How does an antibody grip a surface that mixes acidic side chains, exposed backbone and greasy patches of helix? Carboxylates want positive or hydrogen-bonding partners, backbone needs a close approach, and nonpolar surface needs a matching shape. The target posing this problem is nucleoid-associated protein DN745_01945 from Bradymonas sediminis.

Target sequence: MKGGFNNIVRQAQQMQSKIGKVQEEMADKKIEASTGGGVVTAVVTGDQKLVEIKISPDVVDPNDVEVLEEMILGAVNQAMKLAGDMMNEEVEKITGGMSIPGLF

Starting antibody Fv: VH: QVQLQQSGAELVKPGASVKLSCTPSGFTSRGSLIQWVKQRPEQGLEWIGRIYLRRGRAKYDPKFQGKATITADTSSNTAYLQLSSLTSEDTAVYYCASTGILSTAGYGFDYWGQGTTVTVSS VL: DIEMTQSPSSLGVSVGEKVTMSCKSSQNILSENRVYSPLAWYQQKPGQSPKLLIYWESIRESGVPDRFTGTGSGTDFTLTISSVKAEDLAVYYCQQSLELPYTFGAGTKLELK

Every structure and outcome here is a model's prediction, unverified by experiment. Residues marked HC or LC belong to the antibody's heavy or light chain, and unmarked residues to the target, each chain numbered sequentially. The baseline is the best design so far.

What happens with HC Y to N at position 52, HC T to I at 99 and LC N to Y at 33? The old residues meet D58 and V59, G36 and G37, and the K30 backbone, respectively.

Result: A large predicted loss, with no reliable binding geometry. Any of the three could be responsible.

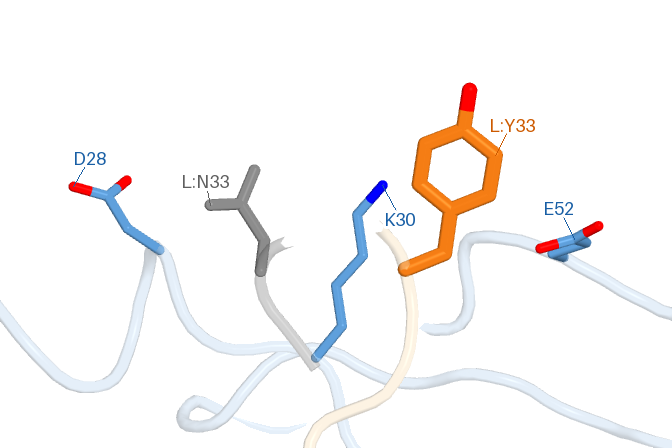
LC N33Y overlaid on the baseline pose near K30, with old side chains gray, new ones orange and target residues blue. These views use one predicted model apiece and draw its polar contacts as dashes; the discussion ignores those that don't recur across predictions.

What about HC L to Q at position 102, S to A at 103 and G to P at 106? The leucine rests against E70 and M71; the others hydrogen-bond through their backbones to G36 and S34.

Result: This is predicted to be strongly deleterious, and no dependable complex emerges. Proline lacks an amide hydrogen and may distort this loop, CDR-H3.

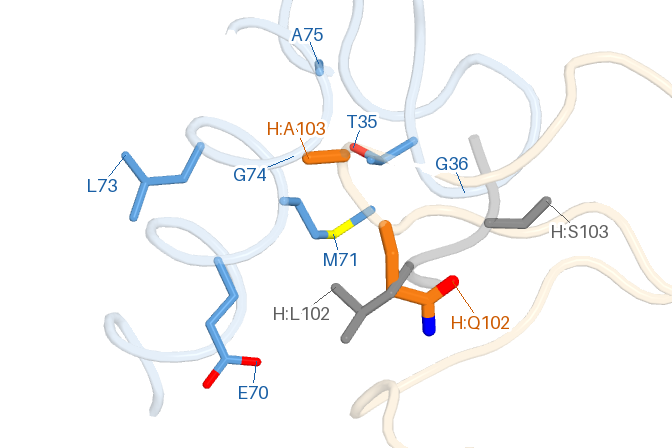
HC S103A and L102Q overlaid near G36, E70 and M71.

Suppose HC L to W at position 33, which grazes G36 and G37, joins HC G to I at 106, which bonds to S34?

Result: The mutant is predicted to bind far more weakly, without a trustworthy pose. The added bulk may crowd the target's glycine loop.

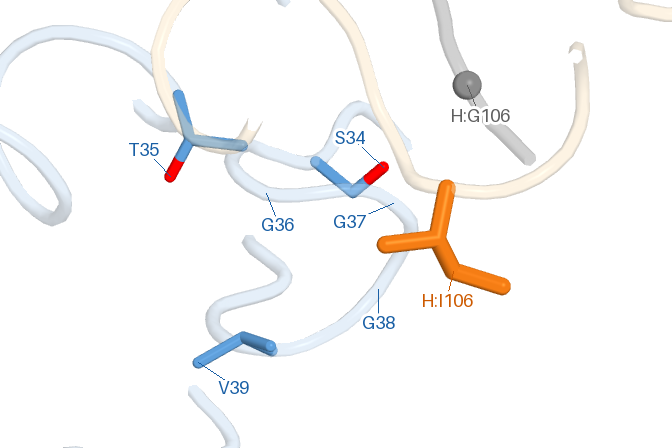
HC G106I overlaid beside S34 through V39.

Can HC G to Y at position 31, T to I at 99 and Y to G at 107 combine with LC N to Y at 33? HC G31 has no steady partner, HC T99 meets G36 and G37, HC Y107 meets E32 and G38, and LC N33 bonds to K30.

Result: A predicted gain, and a new baseline in a shifted pose. HC Y31 hydrogen-bonds to D64 and covers V67. LC Y33 lies across K30, I31, E32 and V43, pairing backbones with E32. HC I99 keeps G36, HC G107 only skims G37, and HC K59 gains a salt bridge to D58. The tyrosines plausibly bury more surface, though credit is shared. Two changes recur from the first mutant, so context matters.

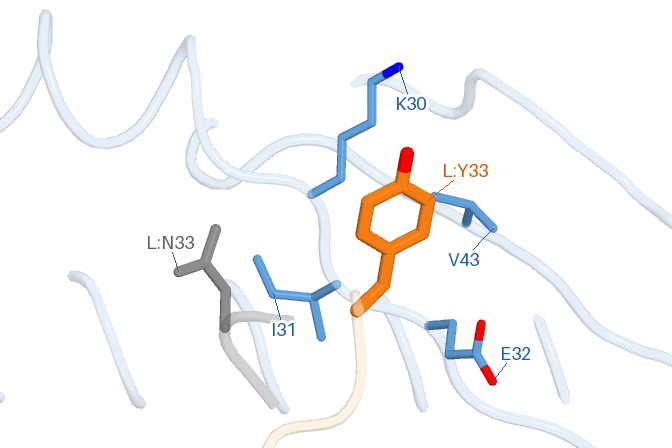
LC N33Y beside K30, I31, E32 and V43, with the old binder overlaid on the new pose.

How about HC R to N at position 50, I to V at 101, L to I at 102 and T to G at 104? HC R50 grazes V39; HC I101 meets G36, V39, V59 and M71; HC L102 meets E70 and M71; HC T104 meets Q78.

Result: The predicted loss is large, and the placement is uncertain. Reshaping several helix contacts together may be too much.

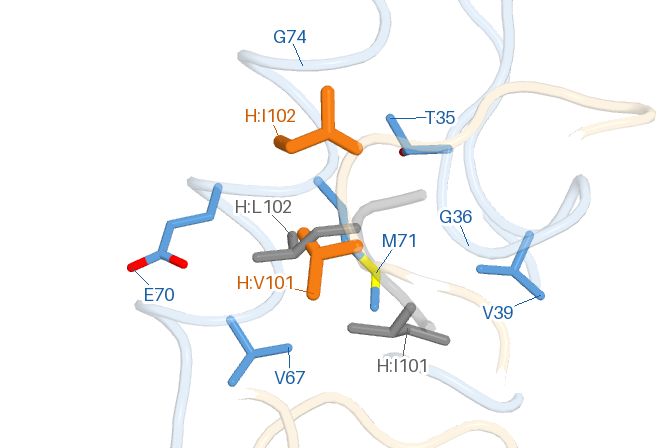
HC I101V and L102I near G36, E70 and M71.

What follows from HC Y to R at position 52 and R to V at 57, with LC S to G at 31 and V to A at 35? The originals cover V59, salt-bridge D58, graze E32 and cover L82, respectively.

Result: Binding is predicted to weaken. All four positions make faint contact at most, and HC K59 also releases D58, likely outweighing a new bridge from HC R30 to D64.

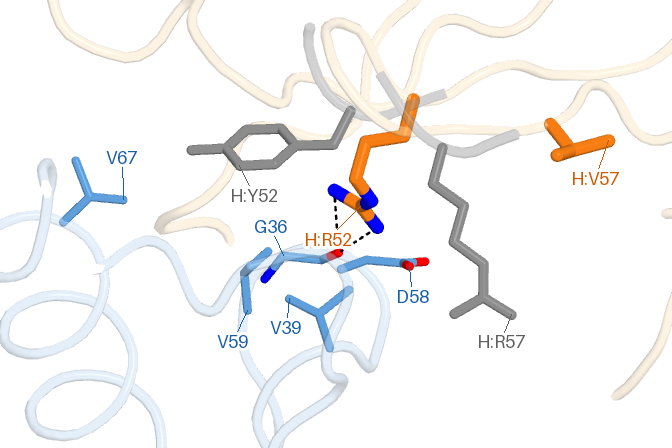
HC Y52R and R57V near D58 and V59.

And LC R to M at position 34, with LC Y to D at 102? The arginine salt-bridges E32, while the tyrosine skims G37.

Result: The pair is predicted to be beneficial and becomes the baseline. LC M34 still lies against E32, and LC D102 has no steady partner. These contacts do not explain the gain, but the bridge appears dispensable.

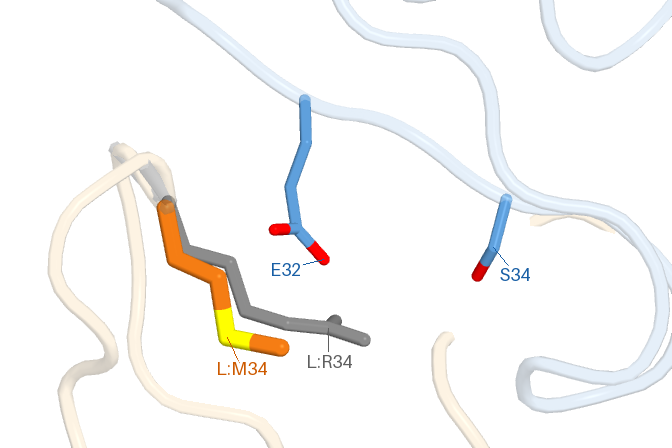
LC R34M beside E32 and S34.

What if HC R to L at position 57, the bridge to D58, accompanies LC Y to N at 33, the ring spanning K30 to E32 and V43?

Result: A predicted loss. Leucine touches D58 without pairing its charge, and asparagine keeps the backbone bond but misses V43. Either could matter.

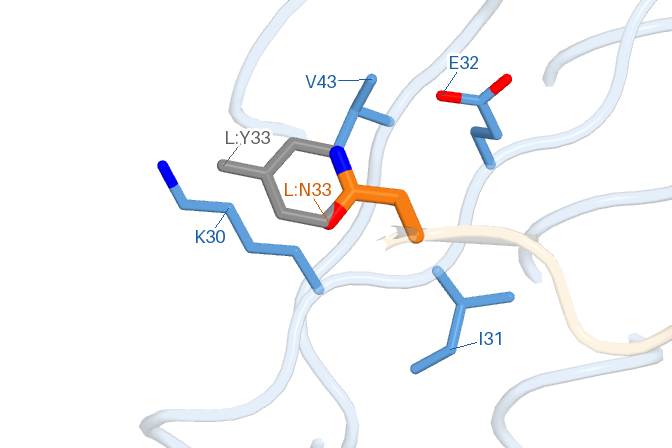
LC Y33N against K30, I31, E32 and V43.

How do HC Y to N at position 31, Y to F at 52, R to Y at 57 and G to A at 100 fare? The originals engage D64 and V67, V59, D58 and, faintly, G36.

Result: The combination is predicted to be deleterious. Phenylalanine still covers V59, but the D64 hydrogen bond and one D58 bridge vanish, the likelier costs.

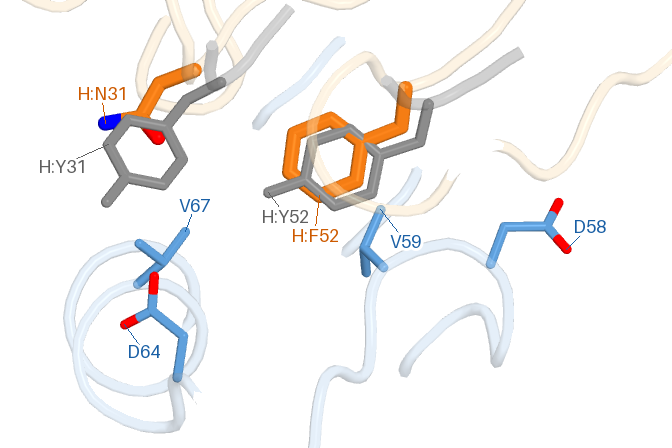
HC Y52F and Y31N near V59, D64 and V67.

What comes of LC S to K at position 31, grazing E32, and LC V to W at 35, resting on L82?

Result: Predicted binding falls sharply. Lysine bridges E32 and tryptophan reaches M86, yet HC I99 loses G36 and HC I101 loses V39 and V59. The larger residues may lever the heavy chain away.

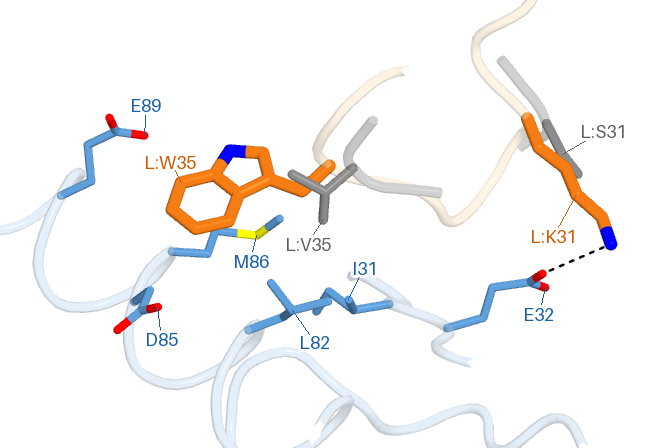
LC V35W and S31K near E32, L82 and M86.

Where do HC L to V at position 33, Y to P at 52 and R to F at 57 lead? The originals skim G36 and V39, cover V59 and bridge D58.

Result: To a large predicted loss. Proline and phenylalanine both touch D58, but neither offsets its charge, and the ring over V59 is gone.

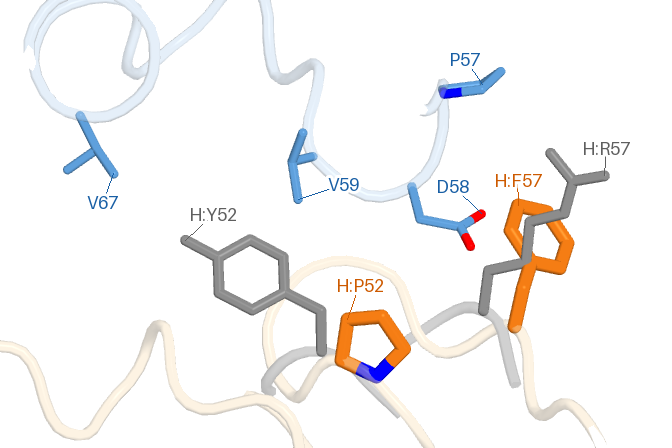
HC Y52P and R57F near D58 and V59.

What about HC R to K at position 57, I to V at 101 and G to K at 107, plus LC M to A at 34? The originals bridge D58, meet G36, V39, V59 and M71, skim G37, and touch E32.

Result: Much weaker binding is predicted. HC K57 scarcely reaches D58, HC K107 finds no partner, and bonds to D61 and D64 disappear elsewhere. Charge alone seems insufficient without the right geometry.

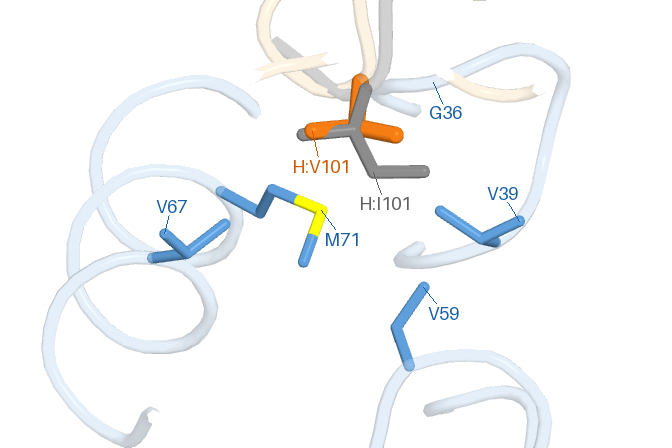
HC I101V near V39, V59 and M71.

What if that same HC I to V at position 101 comes only with HC G to L at 100, which skims G36?

Result: The pair is predicted to be neutral, so the baseline stands. Valine keeps G36 and M71 while giving up V39 and V59, and leucine adds no contact. Isoleucine's extra reach appears optional.

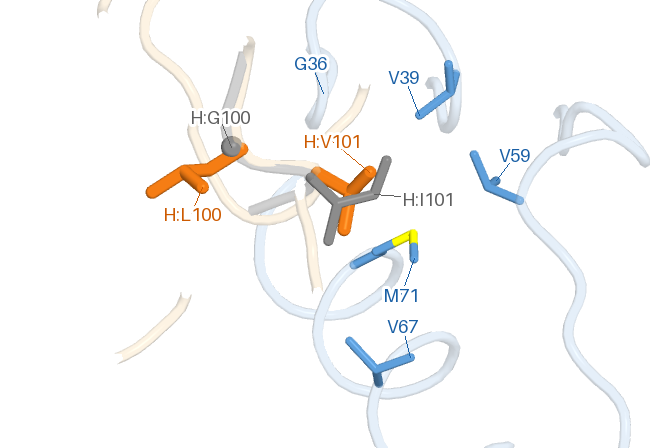
HC I101V and G100L near G36 and M71.

How about HC R to S at position 50 and R to V at 54, with LC S to N at 31? HC R54 bridges D61; the others graze V39 and E32.

Result: This mutant is predicted to bind more weakly. Valine cannot pair with D61, a plausible cause, and both lighter contacts also go.

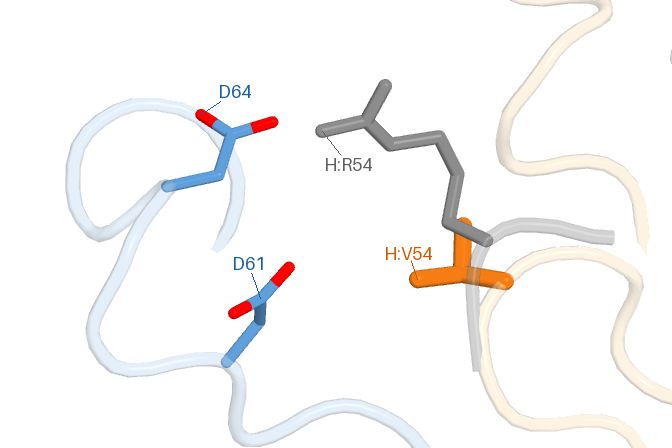
HC R54V near D61 and D64.

And HC R to N at position 54, with LC S to N at 31 and Y to H at 33? The originals bridge D61, graze E32, and span K30 to E32 and V43.

Result: A strongly deleterious outcome is predicted. The D61 bridge is lost again, and histidine's smaller ring misses V43; the costs may add.

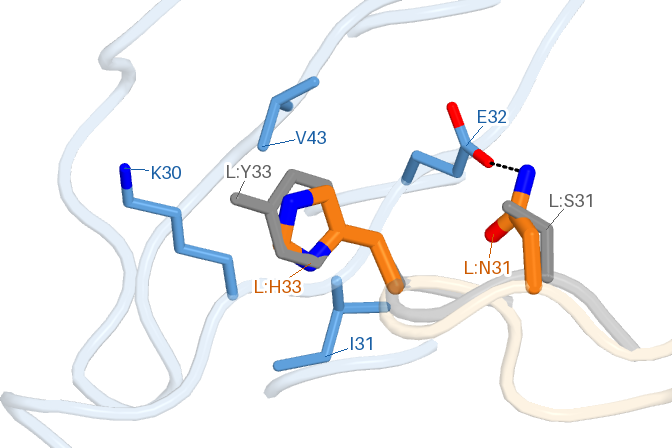
LC Y33H and S31N near E32 and V43.

What happens with HC Y to R at position 52, I to V at 99, S to G at 103 and T to L at 104? The originals meet V59, G36, the G36 backbone and Q78.

Result: The predicted loss is severe, leaving no credible pose to interpret. Arginine may suit V59 poorly, but no change is isolated.

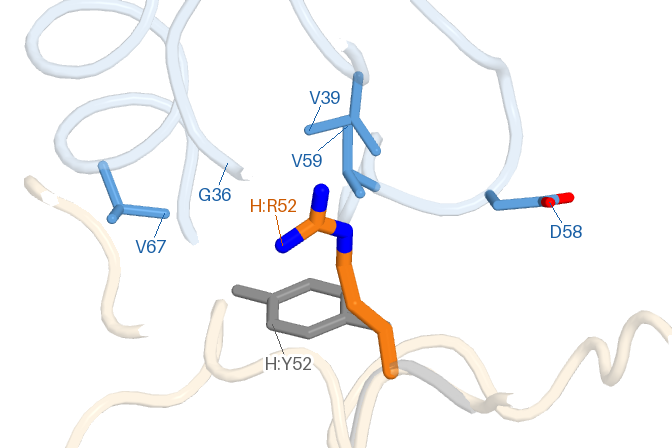
HC Y52R overlaid near D58 and V59.

Suppose we make HC T to R at position 28, R to N at 55 and I to V at 101? HC T28 has no steady partner, HC R55 touches D58 and bonds to the V60 backbone, and HC I101 meets G36, V39, V59 and M71.

Result: The mutant is predicted to bind more tightly and becomes the baseline. HC R28 bridges E70, HC N55 bonds to the D58 and V60 backbones, and HC R50 now bridges D58. HC V101 keeps G36 and M71, while HC L33 picks up V59. Since the valine appeared in a neutral pair, the new polar contacts are the likelier source.

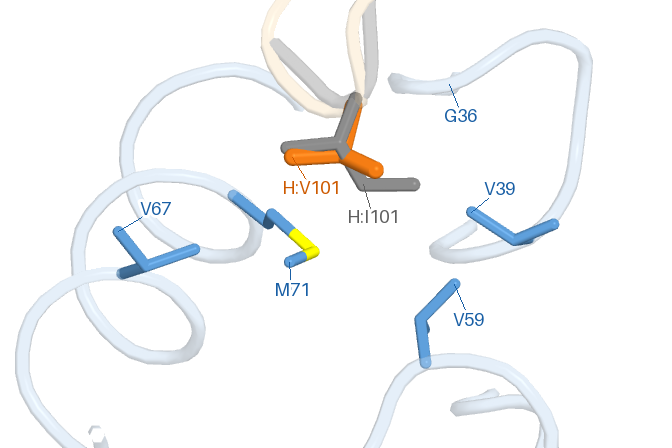
HC I101V near G36, V59 and M71.

What about HC L to V at position 33, N to R at 55 and L to F at 102, with LC Y to N at 33? The originals meet G36, V39 and V59; the D58 and V60 backbones; E70 and M71; and K30 to E32 plus V43.

Result: A large predicted loss. Phenylalanine keeps its partners, but valine loses V59, arginine drops the D58 backbone bond, and asparagine loses I31 and V43. HC R50 also releases D58, so several small costs probably accumulate.

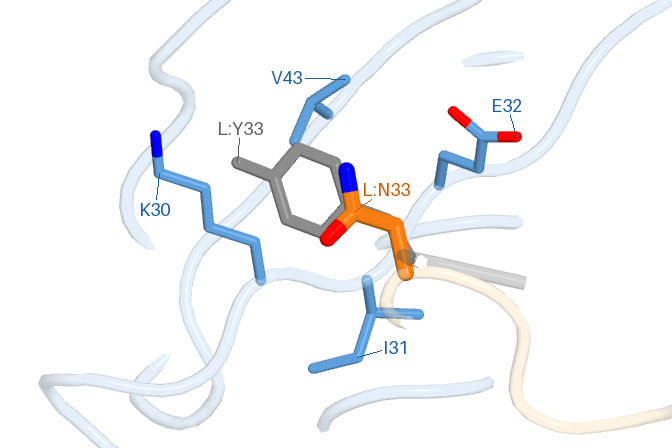
LC Y33N near I31, E32 and V43.

The best design overall is the baseline carrying HC T28R, G31Y, R55N, T99I, I101V and Y107G with LC N33Y, R34M and Y102D. It is predicted to bind far more tightly than the start.

Final sequence: VH: QVQLQQSGAELVKPGASVKLSCTPSGFRSRYSLIQWVKQRPEQGLEWIGRIYLRNGRAKYDPKFQGKATITADTSSNTAYLQLSSLTSEDTAVYYCASIGVLSTAGGGFDYWGQGTTVTVSS VL: DIEMTQSPSSLGVSVGEKVTMSCKSSQNILSEYMVYSPLAWYQQKPGQSPKLLIYWESIRESGVPDRFTGTGSGTDFTLTISSVKAEDLAVYYCQQSLELPDTFGAGTKLELK

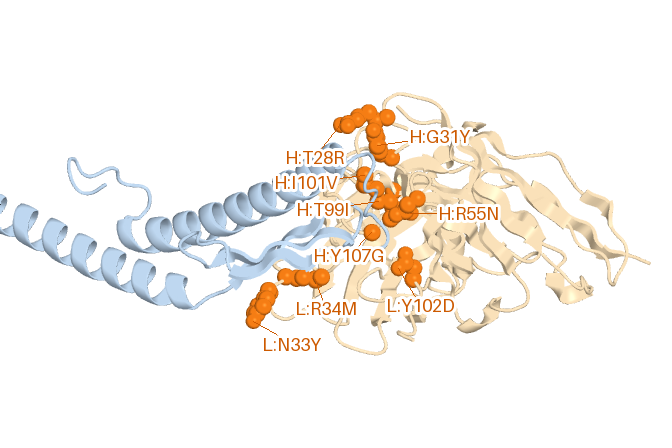
The final complex, with the target pale blue, the binder pale orange and changed side chains as orange spheres.

So what does this target want? The predictions favor positive charge facing its acids: HC R50, R57 and K59 at D58, HC R54 at D61, and HC R28 at E70. They favor asparagine at HC 55 for backbone hydrogen bonds, and tyrosines at HC 31, HC 52 and LC 33 to cover V67, V59 and the K30 to E32 strand. Around G36, they favor backbone pairing from HC 101 and 103, with moderate side chains at HC 33, 101, 102 and 104 and LC 35 covering V39, M71, Q78 and L82.

Because changes come in groups, the warnings are inferences: avoid replacing the arginines at HC 54 and 57, shrinking the LC 33 ring, filling HC 106 or enlarging LC 35. A salt bridge to E32 appears unnecessary.